The target is a ChsH2 C-terminal OB-fold domain-containing protein from the Sphingomonadaceae, a family of bacteria.

Target sequence: MAPFVPVPDILSQPYWDGCRNHVITVQQCRSCGRKRHRPAAGCHWCGGQDVDWVELSGRGTLYTYTVVHRAFHPSLADEVPYVVGLVAAEEDPTVRFHTRIMECDPADVRVGMNLDVLFREETDGIVLPYWRPSAA

The site spans several strands, including Tyr63 to Val68, along with the loop carrying Arg70 and Phe72, a short helix and the N-terminal tail. Our 64-residue minibinder meets it mainly with its first strand and two helices.

Starting binder: GEINRMEITDDGVKFQDEDGNVYEAKFDEDDKELIKQLQKIAEKNPPAKELVELLIEFIEYLLQ

Structure prediction before any mutation:
Amino acid sequence: MAPFVPVPDILSQPYWDGCRNHVITVQQCRSCGRKRHRPAAGCHWCGGQDVDWVELSGRGTLYTYTVVHRAFHPSLADEVPYVVGLVAAEEDPTVRFHTRIMECDPADVRVGMNLDVLFREETDGIVLPYWRPSAA
Amino acid sequence: GEINRMEITDDGVKFQDEDGNVYEAKFDEDDKELIKQLQKIAEKNPPAKELVELLIEFIEYLLQ
Repeated sequence: MAPFVPVPDILSQPYWDGCRNHVITVQQCRSCGRKRHRPAAGCHWCGGQDVDWVELSGRGTLYTYTVVHRAFHPSLADEVPYVVGLVAAEEDPTVRFHTRIMECDPADVRVGMNLDVLFREETDGIVLPYWRPSAA
Repeated sequence: GEINRMEITDDGVKFQDEDGNVYEAKFDEDDKELIKQLQKIAEKNPPAKELVELLIEFIEYLLQ
């Protein structure tokens, strides 16, 4: 169960379209070439307003994480402890995804571990990415 | 140094930087006090700021 279900808007719609197709997409600024996960109308680095949407491999490494033993919401009560982390994209480590790390014992989670994206359809029809340890 | 590990518990937060130093802040179970302590941690520890601010955003969303 994903208690955080963002509402798509026109700026973020290509990201959500990608998720429905089980693909991670990010904005890349046309002016400076920098990529960003959180969609924005203007580039934080250079101020450019033109973007391309680019597909990423769905592979990454765990940059940092927190083990959370407190539910904060009833939907998470059965899931504590759970792991929230930042995943650095394989293609560009400055691109980081704020996400949950799934399908592993929290005690086995470590900075630098290899992760693959997985996609789940939630109860409202939104497809969300989560990340899990790579098979090898 | 950069934060290597962080845990949020019922009565506090613990984190460890890359040099092995362990930091601990204890507080009661008040969610607003947790958020204030996380804000202080982010201000005092620039390497942890990105993670901590995103955790605050996540927690605030859950508490709405």

All structures and effects here are computed, by comparing predicted interfaces, and none is measured. Each candidate adds mutations to the template, the best binder so far.

Problem: Binder loop residues Asp10 and Asp30 both graze the target's Arg70, and Asp10 also brushes His69. Is Asp10→Arg/Asp30→Glu predicted to bind more tightly than the template?

Solution: No, less tightly, and the binder has no reliable pose. A positive charge near Arg70 may be unwelcome, though the two mutations can't be separated.

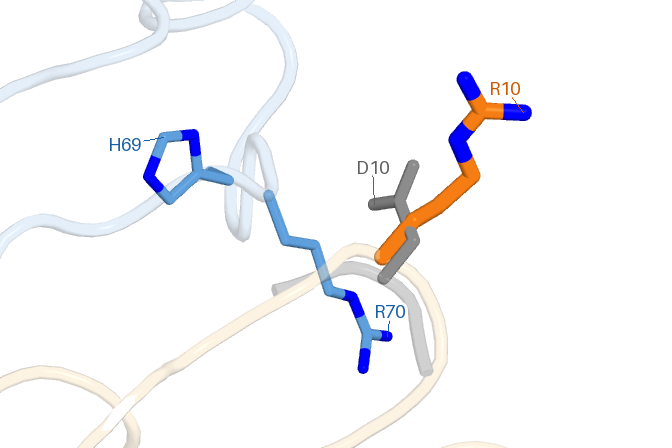
Asp10→Arg beside His69 and Arg70, with the old side chain gray, the new one orange and target residues blue. The close-ups each come from a single predicted structure, whose polar contacts are dashed; some don't hold up in repeat predictions, and the text doesn't count them.

Problem: The binder's Glu2 hardly reaches target Tyr63. Its Ile8, in the first strand, rests on Thr66, Val68 and Phe72 and makes backbone hydrogen bonds to Val67 and His69. What verdict would you give Glu2→Tyr/Ile8→Val?

Solution: Neutral; predicted binding is flat. Tyr2 finds no lasting partner. Val8 loses Thr66 but keeps the backbone bonds, which may be what counts. Elsewhere, binder Glu7 gains a hydrogen bond to His69, while Asp31 loses its salt bridge to Arg70.

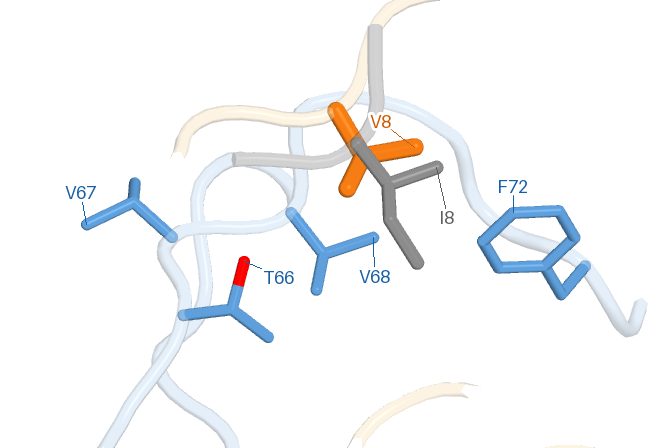
Ile8→Val with target Thr66, Val67, Val68 and Phe72.

Problem: In the binder's second helix, Glu57 forms a salt bridge with target Arg38. Tyr61 lies against Pro3 and Phe4 and hydrogen-bonds to the tail's backbone. Does Glu57→Tyr/Tyr61→Val affect binding?

Solution: It seems to: predicted binding weakens, with no dependable pose. Tyrosine can't replace the negative charge, and valine has neither ring nor hydroxyl for the tail. Either loss could be responsible.

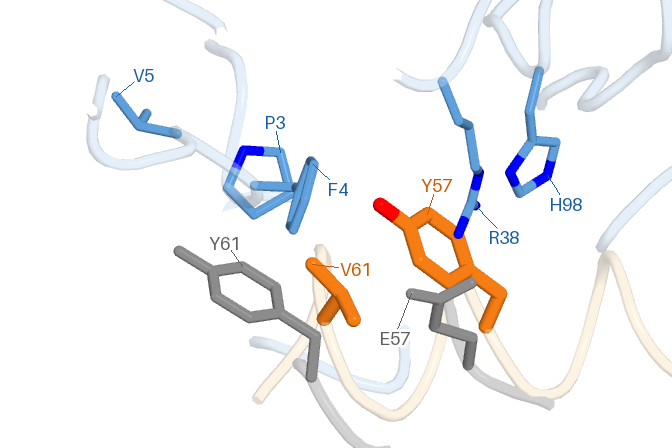
Glu57→Tyr/Tyr61→Val, overlaid on the template's pose, near target Pro3, Phe4, Val5 and Arg38.

Problem: Binder loop residue Phe27 skims target Arg70. Asp31, in the first helix, pairs with that arginine's charge and touches Phe72. Should Phe27→Glu/Asp31→Tyr bind more tightly?

Solution: No, less tightly in the prediction, which leaves the pose uncertain. Tyrosine can't form the salt bridge, and trading a greasy ring for a charge at position 27 might unsettle the binder's own fold.

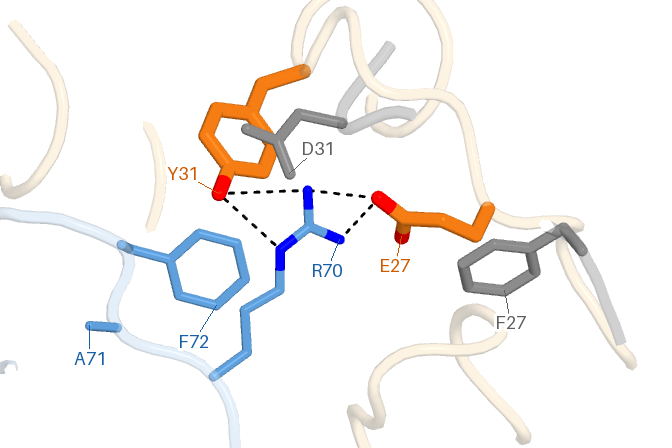
Phe27→Glu/Asp31→Tyr by target Arg70, Ala71 and Phe72.

Problem: Asn4, in a binder loop, only brushes target Tyr65 and Val111. How would you judge Asn4→Glu?

Solution: Neutral; modelled binding holds level. Glu4 makes the same faint contacts, so its charge probably has little to act on.

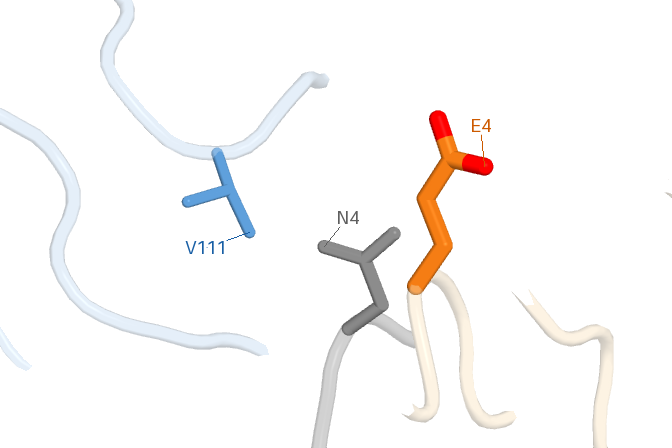
Asn4→Glu near target Val111.

Problem: Take the binder's Asn4 again, at the edge of the site, and Asp31, the partner of target Arg70. Does Asn4→Leu/Asp31→Asn make a difference?

Solution: It appears to: computed binding weakens and no clear pose emerges. Asparagine keeps aspartate's shape without its charge, hinting that the charge matters, although Leu4 could also be at fault.

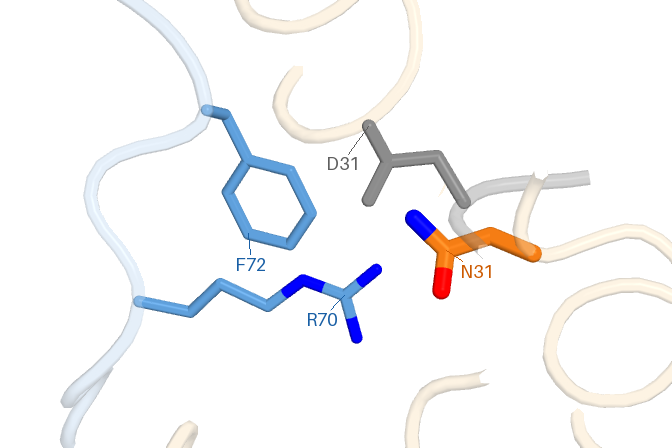
Asp31→Asn, overlaid on the template's pose, with target Arg70 and Phe72.

Problem: Binder strand residue Glu7 lightly touches target Thr66, Val67 and His69, while Asp31 holds Arg70. Would you expect Glu7→Ile/Asp31→Val to bind more tightly?

Solution: No, it is predicted to bind less tightly, again without a trustworthy pose. Three different replacements for Asp31 have now fared poorly, which suggests an acid suits this spot. Still, each came with another mutation, and Glu2→Tyr/Ile8→Val lost the salt bridge at no net cost.

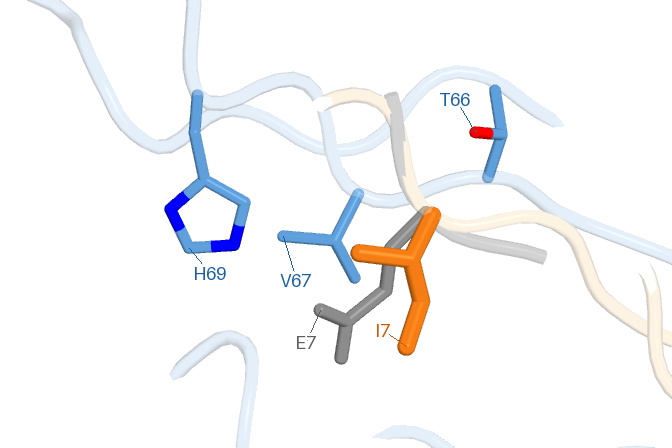
Glu7→Ile alongside target Thr66, Val67 and His69.

Problem: Leu54, in the binder's second helix, sits against Leu86 and His98 on the target's strands. What is your verdict on Leu54→Tyr?

Solution: Favourable; predicted binding goes up a great deal. Tyr54 keeps His98 and trades Leu86 for Phe4 and Val84. Binder Glu50 gains a hydrogen bond to His98, and Tyr61 picks up target Met1 and Ala2. The longer side chain probably fills space between the strands and the tail that leucine couldn't reach. This becomes the template.

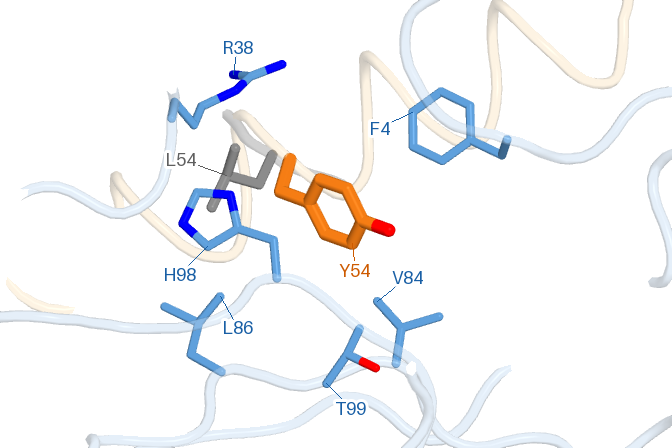
Leu54→Tyr among target Phe4, Val84, Leu86 and His98.

Problem: On the same helix, binder Glu50 touches target Leu86, forms a salt bridge with Arg96 and hydrogen-bonds to His98. Ile59 leans on Phe72. Does Glu50→Met/Ile59→Gln change binding?

Solution: It seems to: predicted binding weakens and the pose shifts. Gln59 keeps Phe72 and adds a hydrogen bond to Tyr82, but Met50 has no steady contact, and binder Leu51 slips off Tyr65 and Leu86. Losing Glu50's polar anchor is a plausible cause, though it isn't tested alone.

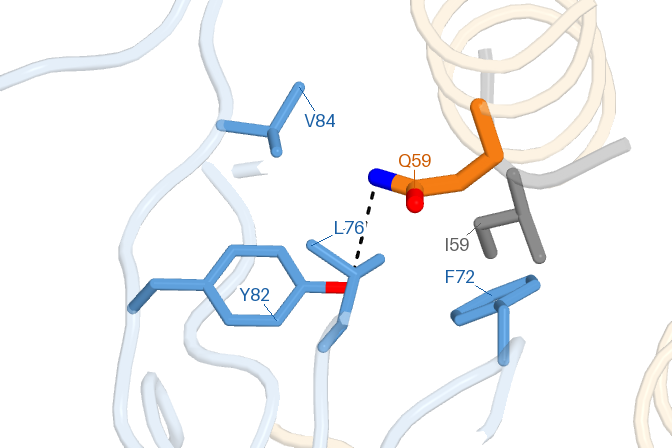
Ile59→Gln with target Phe72, Leu76, Tyr82 and Val84, the old binder overlaid on the new pose.

Problem: The binder's Tyr54 contacts target Phe4, Val84 and His98. Is Tyr54→Arg predicted to bind more tightly?

Solution: No, about as tightly. Arg54 keeps only His98 and brings its charge close to the target's positive Arg38, so the contacts don't readily explain the tie. Perhaps a long side chain with a flat end against His98 matters more than the ring itself.

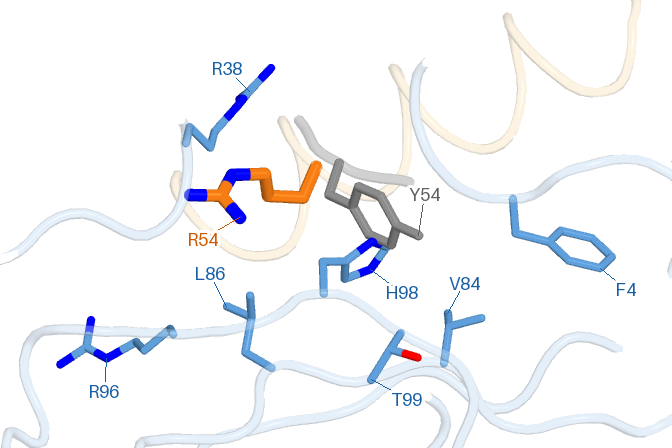
Tyr54→Arg near target Phe4, Arg38, Val84 and His98.

Problem: Leu62, near the end of the binder's second helix, nestles among target Met1, Phe72, His73 and Leu76. How would you rate Leu62→Tyr?

Solution: Neutral; computed binding is flat. Tyr62 keeps those neighbours, adds Phe4 and hydrogen-bonds to its backbone. However, binder Tyr61 loses its bond to Pro3, so the changes may cancel. The template keeps Leu62.

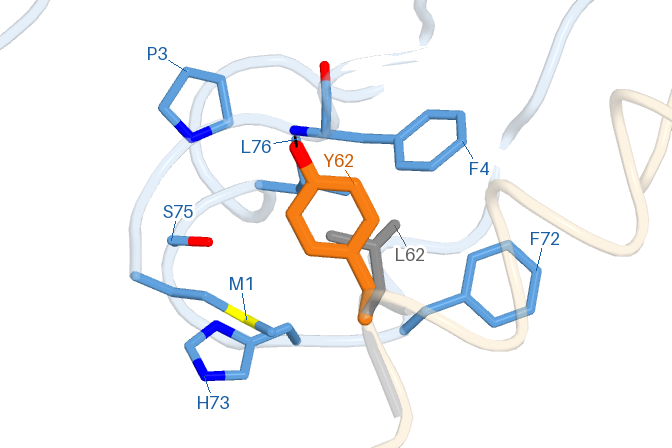
Leu62→Tyr among target Met1, Phe4, Phe72, His73 and Leu76.

Problem: Binder strand residue Met6 rests on target Thr66 and pairs with the backbone of Val67, while Leu62 sits between the tail and Phe72. Does Met6→Ile/Leu62→Tyr affect binding?

Solution: It seems to: predicted binding improves. Ile6 keeps the old contacts and adds a backbone bond to Tyr65, and binder Asn4 gains one to Thr64. Since Tyr62 was neutral alone and makes the same contacts here, Ile6 probably brings the gain, alone or in concert with it. Branched side chains like isoleucine favour strands, which may help extend the pairing. Both mutations enter the template.

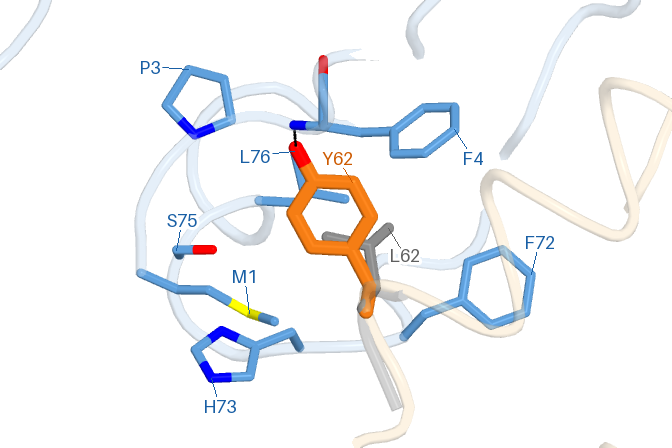
Leu62→Tyr in the double mutant, with target Met1, Phe4, Phe72, His73 and Leu76.

Problem: In the binder's second helix, Leu51 touches target Thr64, Tyr65 and Leu86, and Phe58 touches Phe4, Leu76, Tyr82, Val84 and Arg100. Should Leu51→Met/Phe58→Met bind more tightly?

Solution: Yes, more tightly, as modelled. Met51 adds Val84 and Gly85 to the old contacts, while Met58 keeps just Phe4 and Tyr82. Binder Glu29 also gains a salt bridge to Arg70. Flexible methionines may settle more easily against the strands, but neither can be credited alone. Both are carried forward.

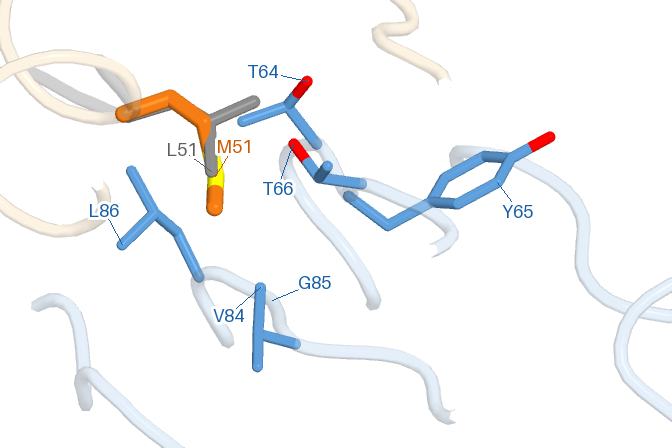
Leu51→Met against target Thr64, Tyr65, Val84, Gly85 and Leu86.

Problem: In this template, binder Glu7 lies against target His69 and hydrogen-bonds to it. What verdict would you give Glu7→Asp?

Solution: Unfavourable; predicted binding goes down. Asp7 only grazes Val67 and His69. The charge is the same, but one carbon less appears to leave it too short for the hydrogen bond.

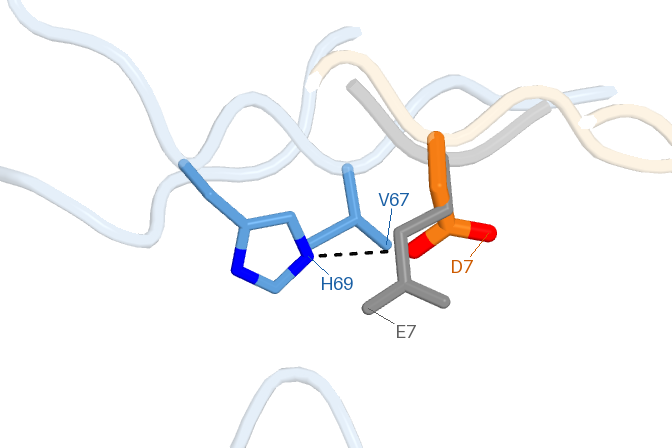
Glu7→Asp beside target Val67 and His69.

Problem: The binder's Asp10 still just brushes target His69 and Arg70, and Asp30 just brushes Arg70. Does Asp10→Tyr/Asp30→Ser alter binding?

Solution: It seems to: computed binding weakens. Tyr10 remains marginal, and Ser30 gains a hydrogen bond to Arg70 involving the backbone. Binder Glu29 loses its salt bridge there, and Tyr61 loses Met1 and Ala2. As with Asp10→Arg/Asp30→Glu, less negative charge near Arg70 may be the problem.

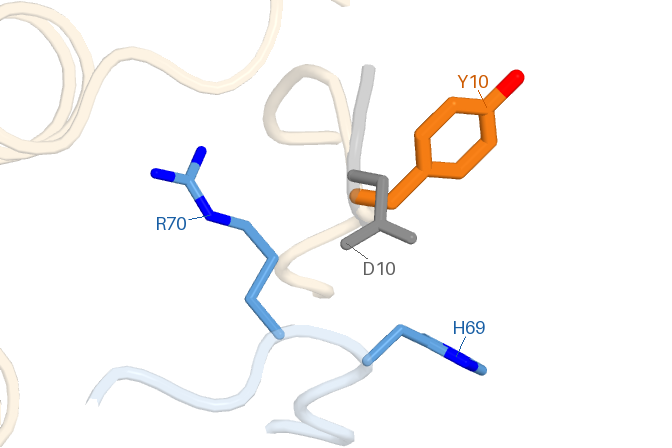
Asp10→Tyr near target His69 and Arg70.

Problem: Binder Met51 lies across target Thr64, Tyr65 and Val84 to Leu86. Tyr54 meets Phe4, Val84 and His98 and now hydrogen-bonds to Thr99's backbone. Is Met51→Phe/Tyr54→Trp predicted to bind more tightly?

Solution: No, far less tightly, with no convincing pose. Two bulkier, rigid side chains a helical turn apart probably crowd the target's strands, though either might do the damage alone.

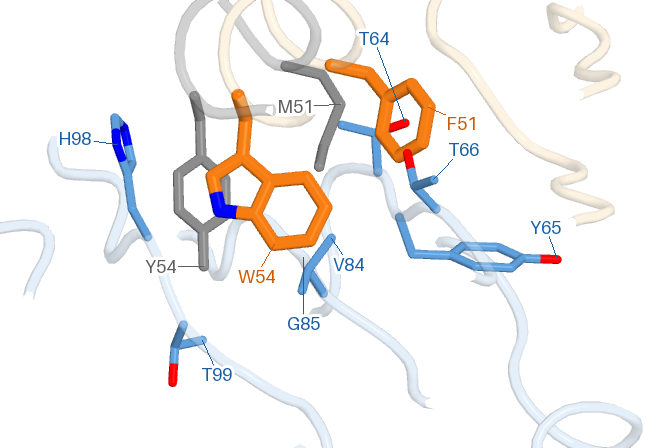
Met51→Phe/Tyr54→Trp, overlaid on the template's pose, with target Thr64, Tyr65, Val84, Gly85 and His98.

The best design overall carries Met6→Ile/Leu51→Met/Leu54→Tyr/Phe58→Met/Leu62→Tyr. It has a confidently modelled interface and is predicted to bind far better than the starting binder.

Final binder: GEINRIEITDDGVKFQDEDGNVYEAKFDEDDKELIKQLQKIAEKNPPAKEMVEYLIEMIEYYLQ

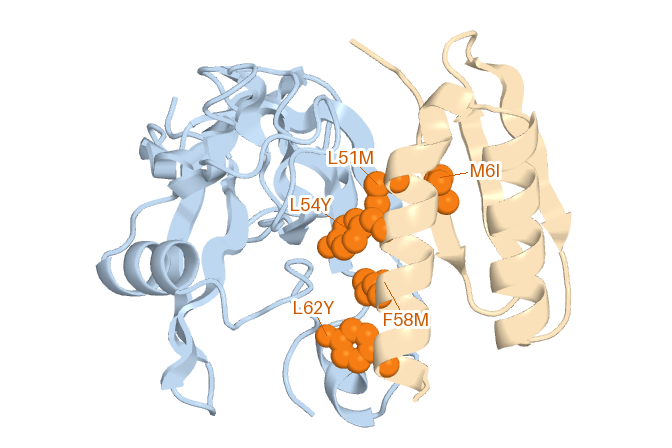
The final complex, with the target pale blue, the binder pale orange and side chains that differ from the start as orange spheres.

So what does this target want? The predictions favour a binder strand that pairs with the backbone of target Tyr65, Val67 and His69, with branched hydrophobic residues at binder positions 6 and 8 and glutamate at 7 to reach His69.

Along the second helix, they favour a long side chain at 54 against target His98, with tyrosine giving the clearest single gain and arginine roughly matching it. Methionines at 51 and 58 do well as a pair, and Tyr61 holds the target's tail. Position 62 takes leucine or tyrosine.

Around this core, the models prefer acids facing the target's arginines: Glu29 and Asp31 for Arg70, Glu50 for Arg96 and Glu57 for Arg38, though none is tested alone. They argue against stripping negative charge from around Arg70, shortening Glu7, or putting larger rings at both 51 and 54.